Researcher: The target is an HTH marR-type domain-containing protein.

Its sequence: MESREWERIVDHLLSLVPLFYRKFMLPGEFSSQRHMPPSHTQVLLLLHENGTLAVSEIGKRLAISRPNMTPLLNKLIQEELIERHYSEKDRRVILISLTAEGKLLVNQYQQFILDKLKENFQTLSEEEREKLIHSLQTIQNLILKTNE

The starting binder: SKNKERLAKKALKLIAEGKQEKEERSADYKARIAKAAAEGDYEEAARLKNEYQWMLYFEDLYIPILTGLYPFIVNN

This is the structural model for those sequences.
């Protein structure tokens, strides 16, 4: 009985993961946003969520080596999307933050994602959208409980 | 059990399909990039390279999830 329930969960996960990928992860649509590669976009999003970060922390969180990080950051600085400055407490530490233009670009990406979600779900009835919201809330709540 | 075996086969099938799709789409992108470069359309070649990087990024998000589920199915 309990083993059967876990098999049903795994069965649904195996079906949902590829379906989500095909429905929402469209390379052409993401690449058309300012022609930025995923690595550059990941840095901007990370800074948006966390604020100012050290270069070492960005590399650690995104699993990007220092040699690969340097040209990436230089490109983003050249495009005026991020700025570099040194920590007052330790001048050997290089800090990175978003510029006003960088914040604007991140907001544009977030709006693009939101609009894409609306397009995919606009064919659902109001009742179906409420069912989807409740289902997602249930999943989130249950996942959070499993970590305790 | 028969359900455990079925889920293991389903996972292997989906993993194989994902890897095959990645290979086919990679070959297509490489051919289109090479064609654009040969025609001197370097802006189009750069655009296609960026789109290819996004395709690889997305494939590398979901295929490892499927691969990680397989040992869990077999061992539990």
């Amino acid at each position: 009985m309990e083993s059967r329930e876990w098999e049903r969960i795994v069965d649904h996960l195996l079906s949902l993961v590829p379906l989500f990928y095909r429905k929402f992860m469209l390379p052409g649509e993401f690449s058309s946003q300012r022609h930025m590669p995923p690595s550059h976009t990941q840095v901007l999003l990370l800074l948006h969520e966390n604020g100012t970060l050290a270069v070492s922390e960005i590399g650690k969180r995104l699993a990007i080596s220092r040699p690969n990080m340097t040209p990436l950051l230089n490109k983003l600085i050249q495009e005026e999307l991020i700025e570099r400055h040194y920590s007052e407490k330790d001048r050997r530490v290089i800090l990175i933050s978003l510029t006003a233009e960088g914040k604007l670009l991140v907001n544009q990406y977030q709006q693009f994602i939101l609009d894409k979600l609306k397009e995919n779900f606009q064919t659902l009835s109001e009742e179906e959208r409420e069912k989807l919201i409740h289902s997602l809330q249930t999943i989130q709540n249950l996942i959070l409980k499993t970590n305790e | 059990s028969k359900n455990k075996e079925r889920l293991a086969k389903k996972a292997l099938k989906l993993i194989a399909e994902g890897k095959q799709e990645k290979e086919e789409r990679s070959a297509d992108y490489k051919a289109r990039i090479a064609k654009a470069a040969a025609e001197g359309d370097y802006e189009e070649a750069a655009r296609l390279k960026n789109e290819y990087q996004w395709m690889l990024y997305f494939e590398d998000l979901y295929i490892p999830i499927l691969t990680g589920l397989y040992p869990f199915i077999v061992n539990n």

Modeller: All structures and binding changes here are computed predictions, not laboratory measurements.

Researcher: What do the binder mutations K10E and N50I do together?

Modeller: This candidate is expected to be a weaker binder than the start. K10, on the binder's first helix, forms a salt bridge with target D11, and N50, on the second, hydrogen-bonds to the backbone of target S31. Glutamate may repel D11, and isoleucine's side chain cannot hydrogen-bond. Either could matter, but the candidate's placement is too uncertain to show new contacts.

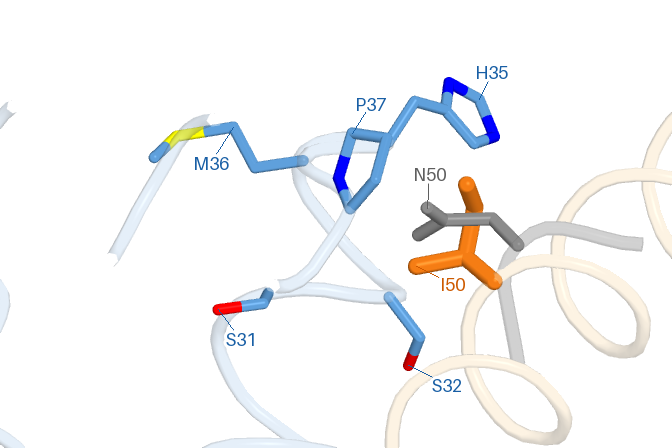
N50I near target S31 and H35, with the old side chain gray, the new one orange and target residues blue. Only one of the repeated predictions is pictured each time, with dashes for its possible hydrogen bonds; the text follows the consensus of the predictions, so the two can differ.

Researcher: How about L14V with R47Y?

Modeller: A weaker binder is predicted, with no reliable placement. Binder L14 rests against the target's own L14, while binder R47 only grazes target H35. The shorter valine may lose nonpolar contact, though its effect cannot be separated from the tyrosine's.

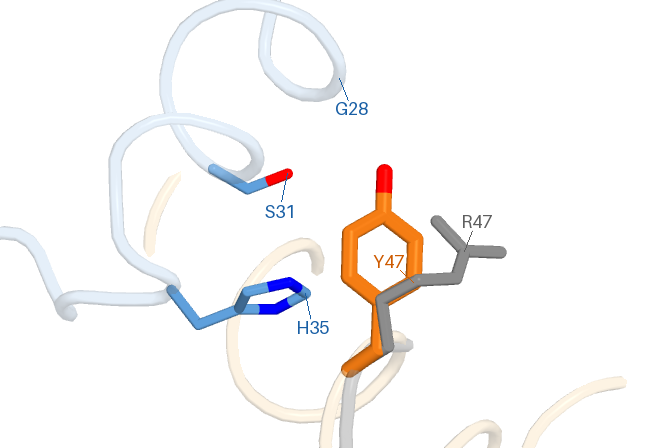
R47Y, overlaid on the earlier design's pose, near target G28, S31 and H35.

Researcher: And Y57K alone?

Modeller: It is expected to make a weaker binder. The tyrosine lies against target P38 and Q42, and where lysine would sit is unclear. An aromatic face suits a proline ring, and a flexible, charged chain probably covers it less well.

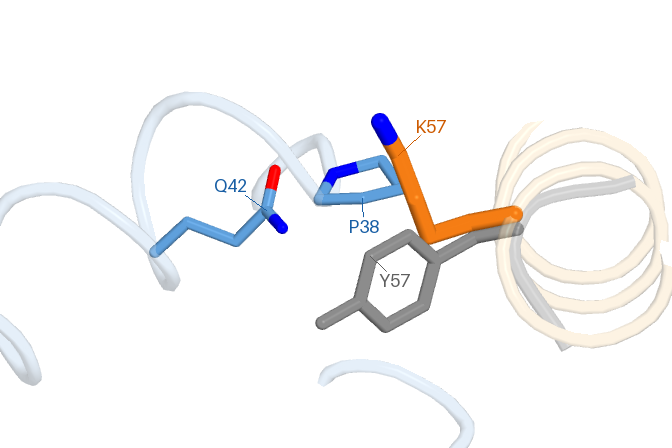
Y57K beside target P38 and Q42.

Researcher: What happens with K10M and W54A?

Modeller: The prediction is a far weaker binder, without a dependable bound structure. Binder W54 nestles among target P27, F30, S31, P37, P38 and T41 and hydrogen-bonds to the M36 backbone. Alanine would leave that space largely empty, while methionine at binder position 10 gives up the charge that pairs with target D11. Both losses may contribute.

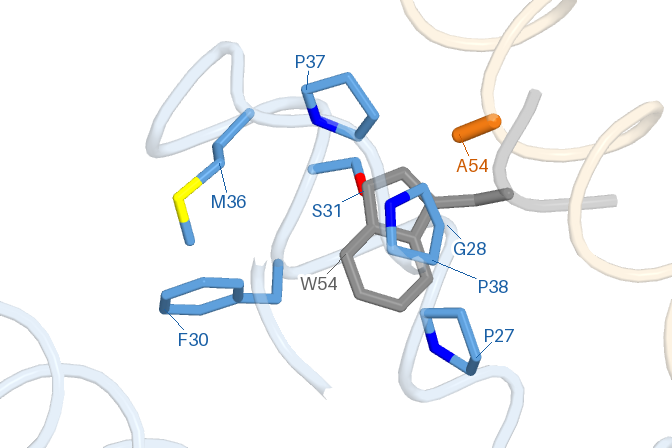
W54A amid target P27, F30, S31, M36, P37 and P38.

Researcher: What does N50T do?

Modeller: It is expected to be an equally good binder, or nearly so. Asparagine's hydrogen bond to the target S31 backbone gives way to threonine resting against target S31 and H35. The new contact may offset the lost bond. The start remains the best design so far.

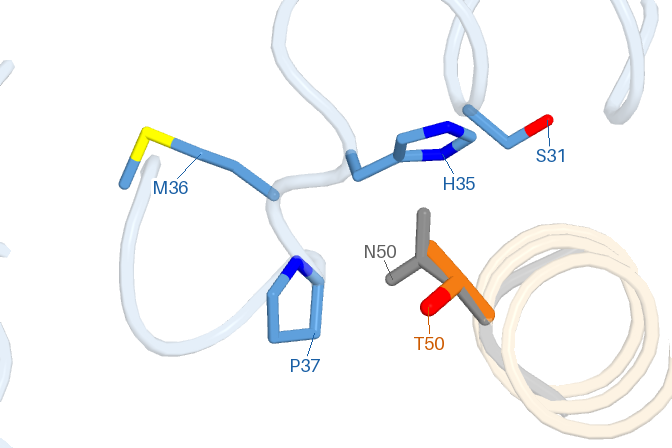
N50T beside target S31, H35, M36 and P37.

Researcher: What about E51N plus Y62E?

Modeller: That pair gives a weaker predicted binder whose position is unresolved. On the binder's second helix, E51 contacts target P27 and G28, and Y62 meets target Y21. Replacing an aromatic ring with a carboxylate plausibly spoils the latter contact, but shortening residue 51 could also cost something.

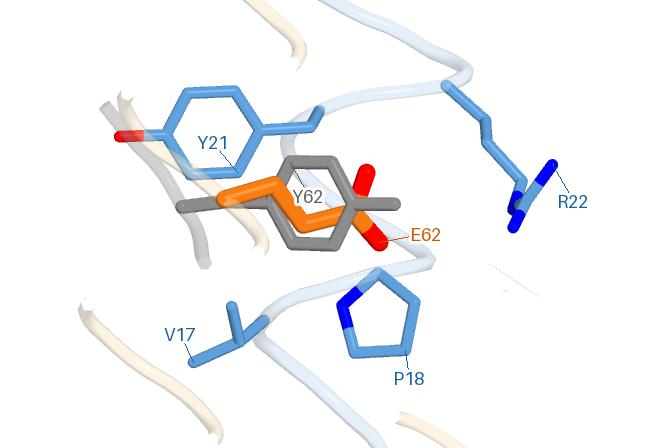
Y62E near target V17, P18, Y21 and R22.

Researcher: How does L7R with F58M fare?

Modeller: It is expected to be a far weaker binder. Binder L7 lies against target E7 and D11, and binder F58 sits in a hydrophobic patch of target M25, L26, P27 and F30. Arginine might seem suited to acidic neighbours, but there is no trustworthy structure to show such pairing. Methionine, though nonpolar, may fill the patch less well than a flat ring.

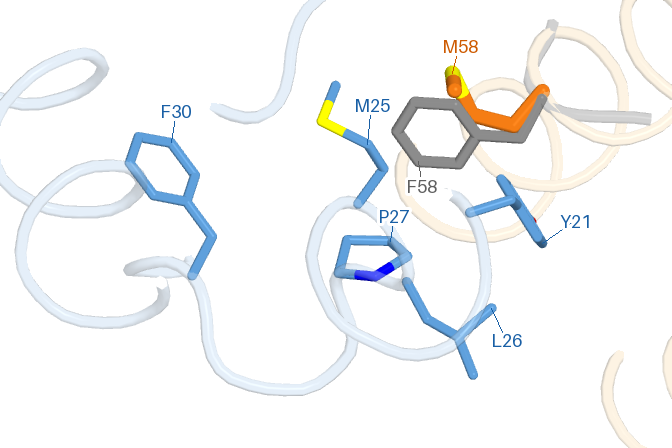
F58M among target Y21, M25, L26, P27 and F30.

Researcher: And K10I by itself?

Modeller: A far weaker binder is predicted, and its contacts cannot be assigned. Besides its salt bridge, binder K10 hydrogen-bonds to target S15 and the D11 backbone and leans on target L14. Isoleucine could offer only nonpolar contact. This single mutation suggests that lysine's reach and charged tip matter, consistent with the candidates carrying glutamate or methionine here.

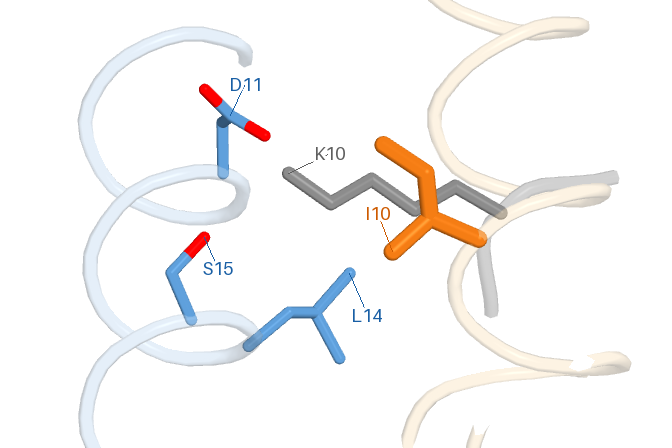
K10I beside target D11, L14 and S15.

Researcher: What comes of I65T?

Modeller: This candidate is expected to be a stronger binder and becomes the best design so far. Threonine, on the second helix, touches target V17 just as isoleucine does, and elsewhere binder L14 gains contact with target P18. The smaller side chain may let the helices settle differently against the target, though the local contact alone does not explain the gain.

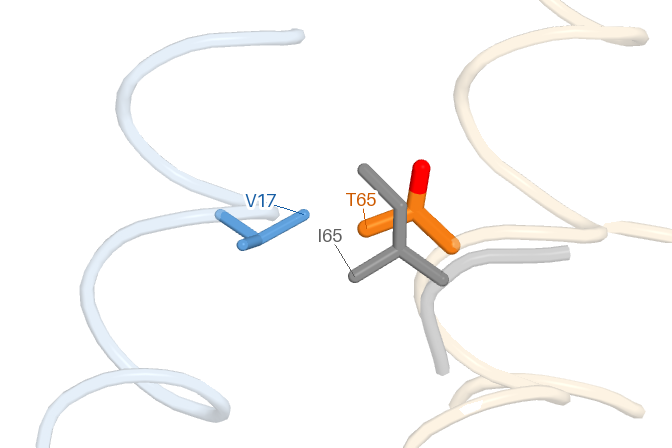
I65T next to target V17.

Researcher: With T65 carried forward, what do Y57F and F58L do?

Modeller: They are predicted to make a far weaker binder than the I65T design, with no clear docking arrangement. Phenylalanine at 57 keeps the ring that meets target P38 and Q42, whereas leucine at 58 removes the ring from the hydrophobic patch. That makes F58L the likelier cause, but this pair cannot establish it.

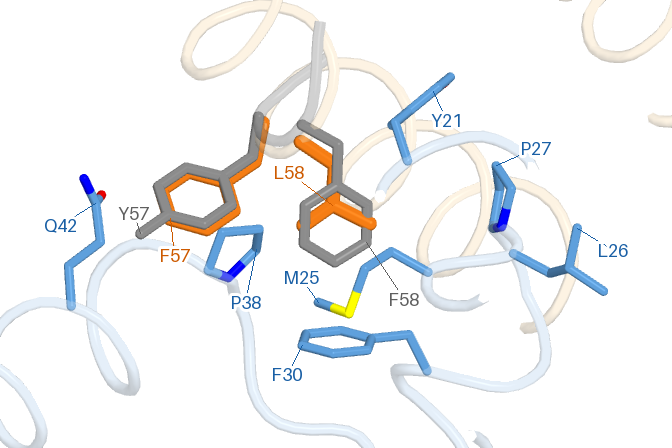
F58L and Y57F with target M25, L26, P27, F30, P38 and Q42.

Researcher: And F58L on its own?

Modeller: Again the expectation is a far weaker binder, so this mutation suffices for a large loss. Leucine's contacts are uncertain, but it presumably cannot span target M25, L26, P27 and F30 as phenylalanine does. Along with the methionine candidate, this suggests that hydrophobicity without the ring's shape is not enough.

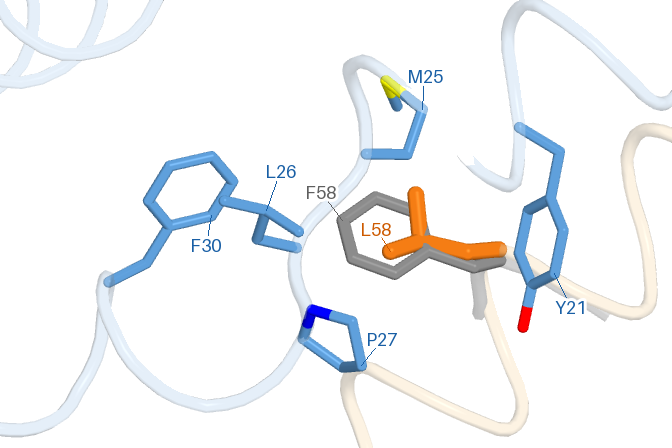
F58L facing target Y21, M25, L26, P27 and F30.

Researcher: What about N50F together with W54N?

Modeller: This is modelled as a far weaker binder and cannot be placed reliably. In the best design so far, N50 touches target S31 and H35 and hydrogen-bonds to the S31 backbone. Phenylalanine loses that bond and may crowd the site, while asparagine at 54 is much too small to replace tryptophan's broad surface. Neither effect is isolated.

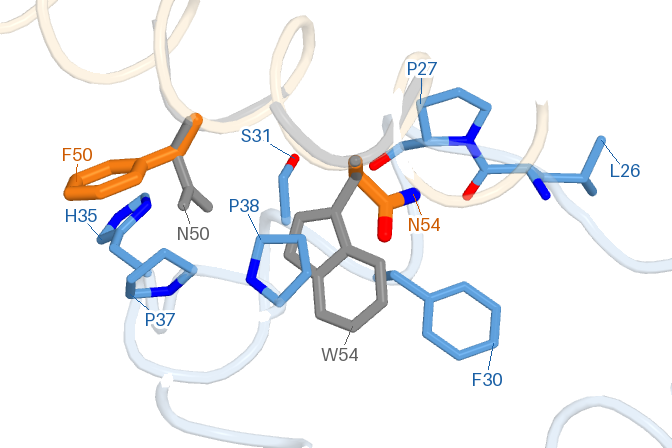
W54N and N50F, overlaid on the earlier design's pose, near target P27, F30, S31, H35 and P38.

Researcher: How do N3T and E59S turn out?

Modeller: The candidate is expected to be a weaker binder. Binder N3 hydrogen-bonds to target E7, which threonine merely touches. Binder E59 both hydrogen-bonds to and rests against target Y21, and serine keeps only the bond. Binder F58 gains contact with Y21, apparently too little to compensate.

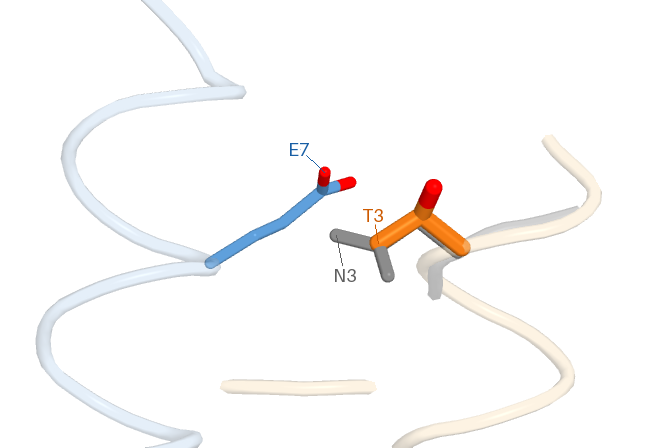
N3T beside target E7.

Researcher: What is the effect of R25K with Q53E?

Modeller: A stronger binder is predicted, so both join T65 in the best design so far. Binder R25, on the first helix, hydrogen-bonds to target Y21, which lysine scarcely reaches. Binder Q53, on the second, lies against target P38, while glutamate only brushes P37 and P38. Both contacts thin out, so they do not explain the improvement.

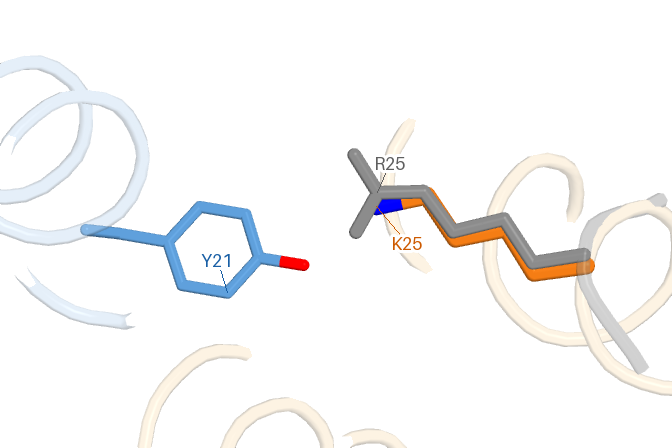
R25K near target Y21.

Researcher: From that design, what about E51Q and Y57R?

Modeller: Together they are expected to yield a far weaker binder, with its bound position in doubt. Binder E51 contacts target P27, G28 and S31, and glutamine keeps its size but drops the charge. Arginine removes the aromatic ring beside target P38 and Q42. That echoes Y57K, though E51Q may share responsibility.

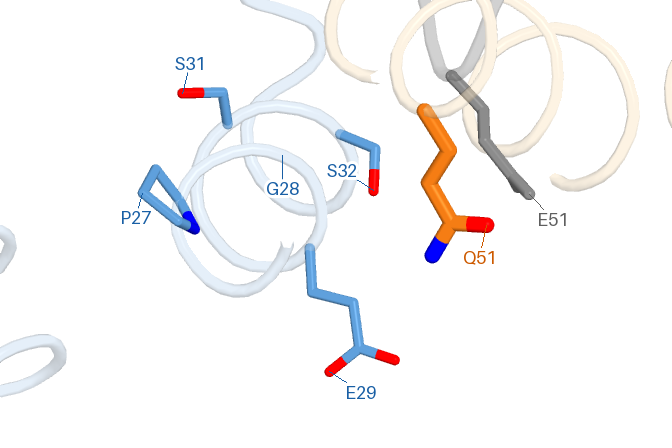
E51Q near target P27, G28 and S31.

Researcher: And K4R with N50K?

Modeller: The prediction is a far weaker binder, with no settled view of the new contacts. Binder K4 hardly reaches target E7, and arginine preserves its charge. Binder N50 sits against target S31 and H35, where a long, charged lysine may fit poorly. Position 50 is the more plausible cause, but that is an inference.

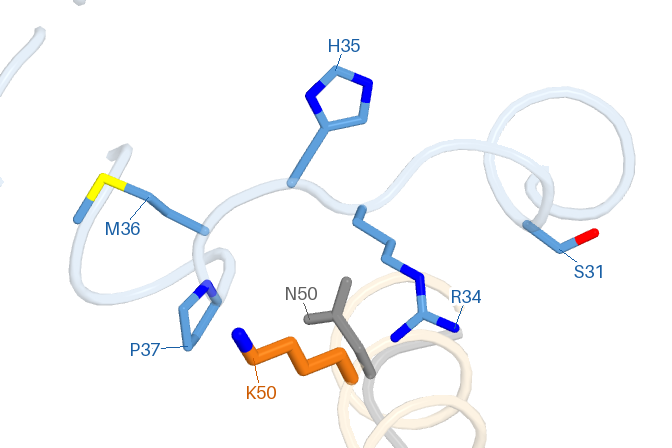
N50K near target S31, R34, H35 and M36.

Researcher: What do E53Q and Y62M do?

Modeller: They are expected to produce a far weaker binder. Glutamine at 53 regains contact with target P38. Binder Y62 spans target V17, P18 and Y21, whereas methionine misses V17. Elsewhere, binder L14 loses target P18, and binder E59 loses its hydrogen bond and contact with target Y21. New contacts from binder L7 to target V10 and binder L61 to target Y21 suggest a shifted fit, which either mutation could cause.

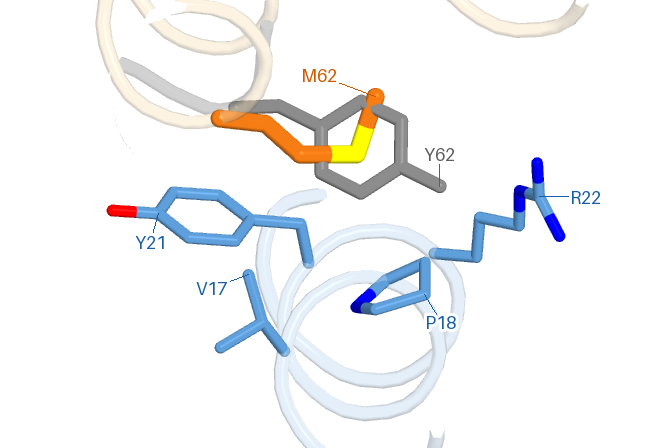
Y62M beside target V17, P18, Y21 and R22.

Researcher: How about Y57F with E59A?

Modeller: This candidate is expected to be a stronger binder, and both mutations are kept. Phenylalanine maintains tyrosine's contacts with target P38 and Q42, suggesting that the hydroxyl is dispensable. Alanine gives up glutamate's hydrogen bond to target Y21 and only skims that residue. These contacts do not account for the gain, and neither mutation can be credited alone.

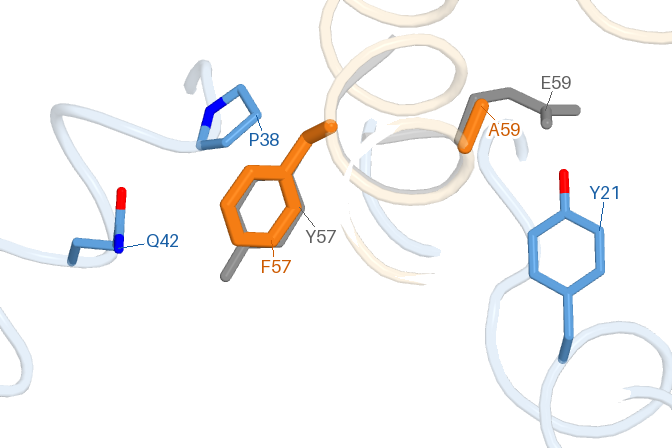
Y57F and E59A with target Y21, P38 and Q42.

Researcher: Which design is best overall?

Modeller: The one carrying R25K, Q53E, Y57F, E59A and I65T. It is expected to be a far stronger binder than the start, and its interface is predicted with confidence.

Its sequence: SKNKERLAKKALKLIAEGKQEKEEKSADYKARIAKAAAEGDYEEAARLKNEYEWMLFFADLYIPTLTGLYPFIVNN

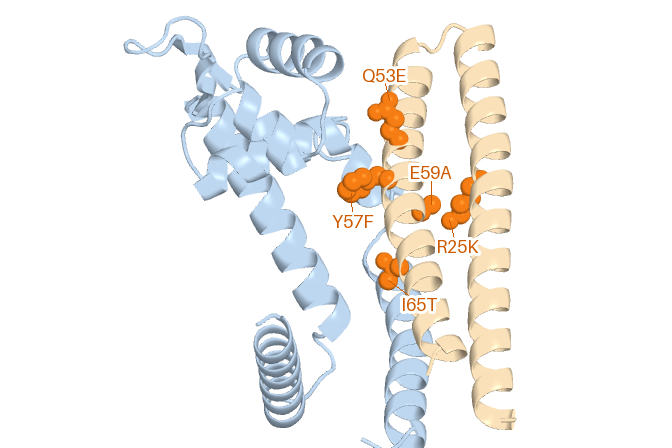
The whole final complex, with the target pale blue, the binder pale orange and side chains that differ from the start as orange spheres.

Researcher: What does this target want from a binder?

Modeller: The predictions favor aromatic side chains along the binder's second helix: W54 among target P27, F30, P37 and P38; F57 against target P38 and Q42; F58 on target Y21, M25, L26, P27 and F30; and Y62 across target V17, P18 and Y21. On the first helix, they favor K10 pairing with target D11 and S15, with binder L14 covering target L14 and P18. Single mutations support the roles of positions 10, 57 and 58, while the evidence for 14, 54 and 62 comes from pairs.

Around that core, they favor threonine at binder position 65 and accept a compact polar residue, asparagine or threonine, at 50. K25 with E53, and F57 with A59, are favored as pairs. They argue against removing lysine's charge at 10, putting a positive side chain at 57, or trading the central rings for smaller or more flexible groups, even hydrophobic ones.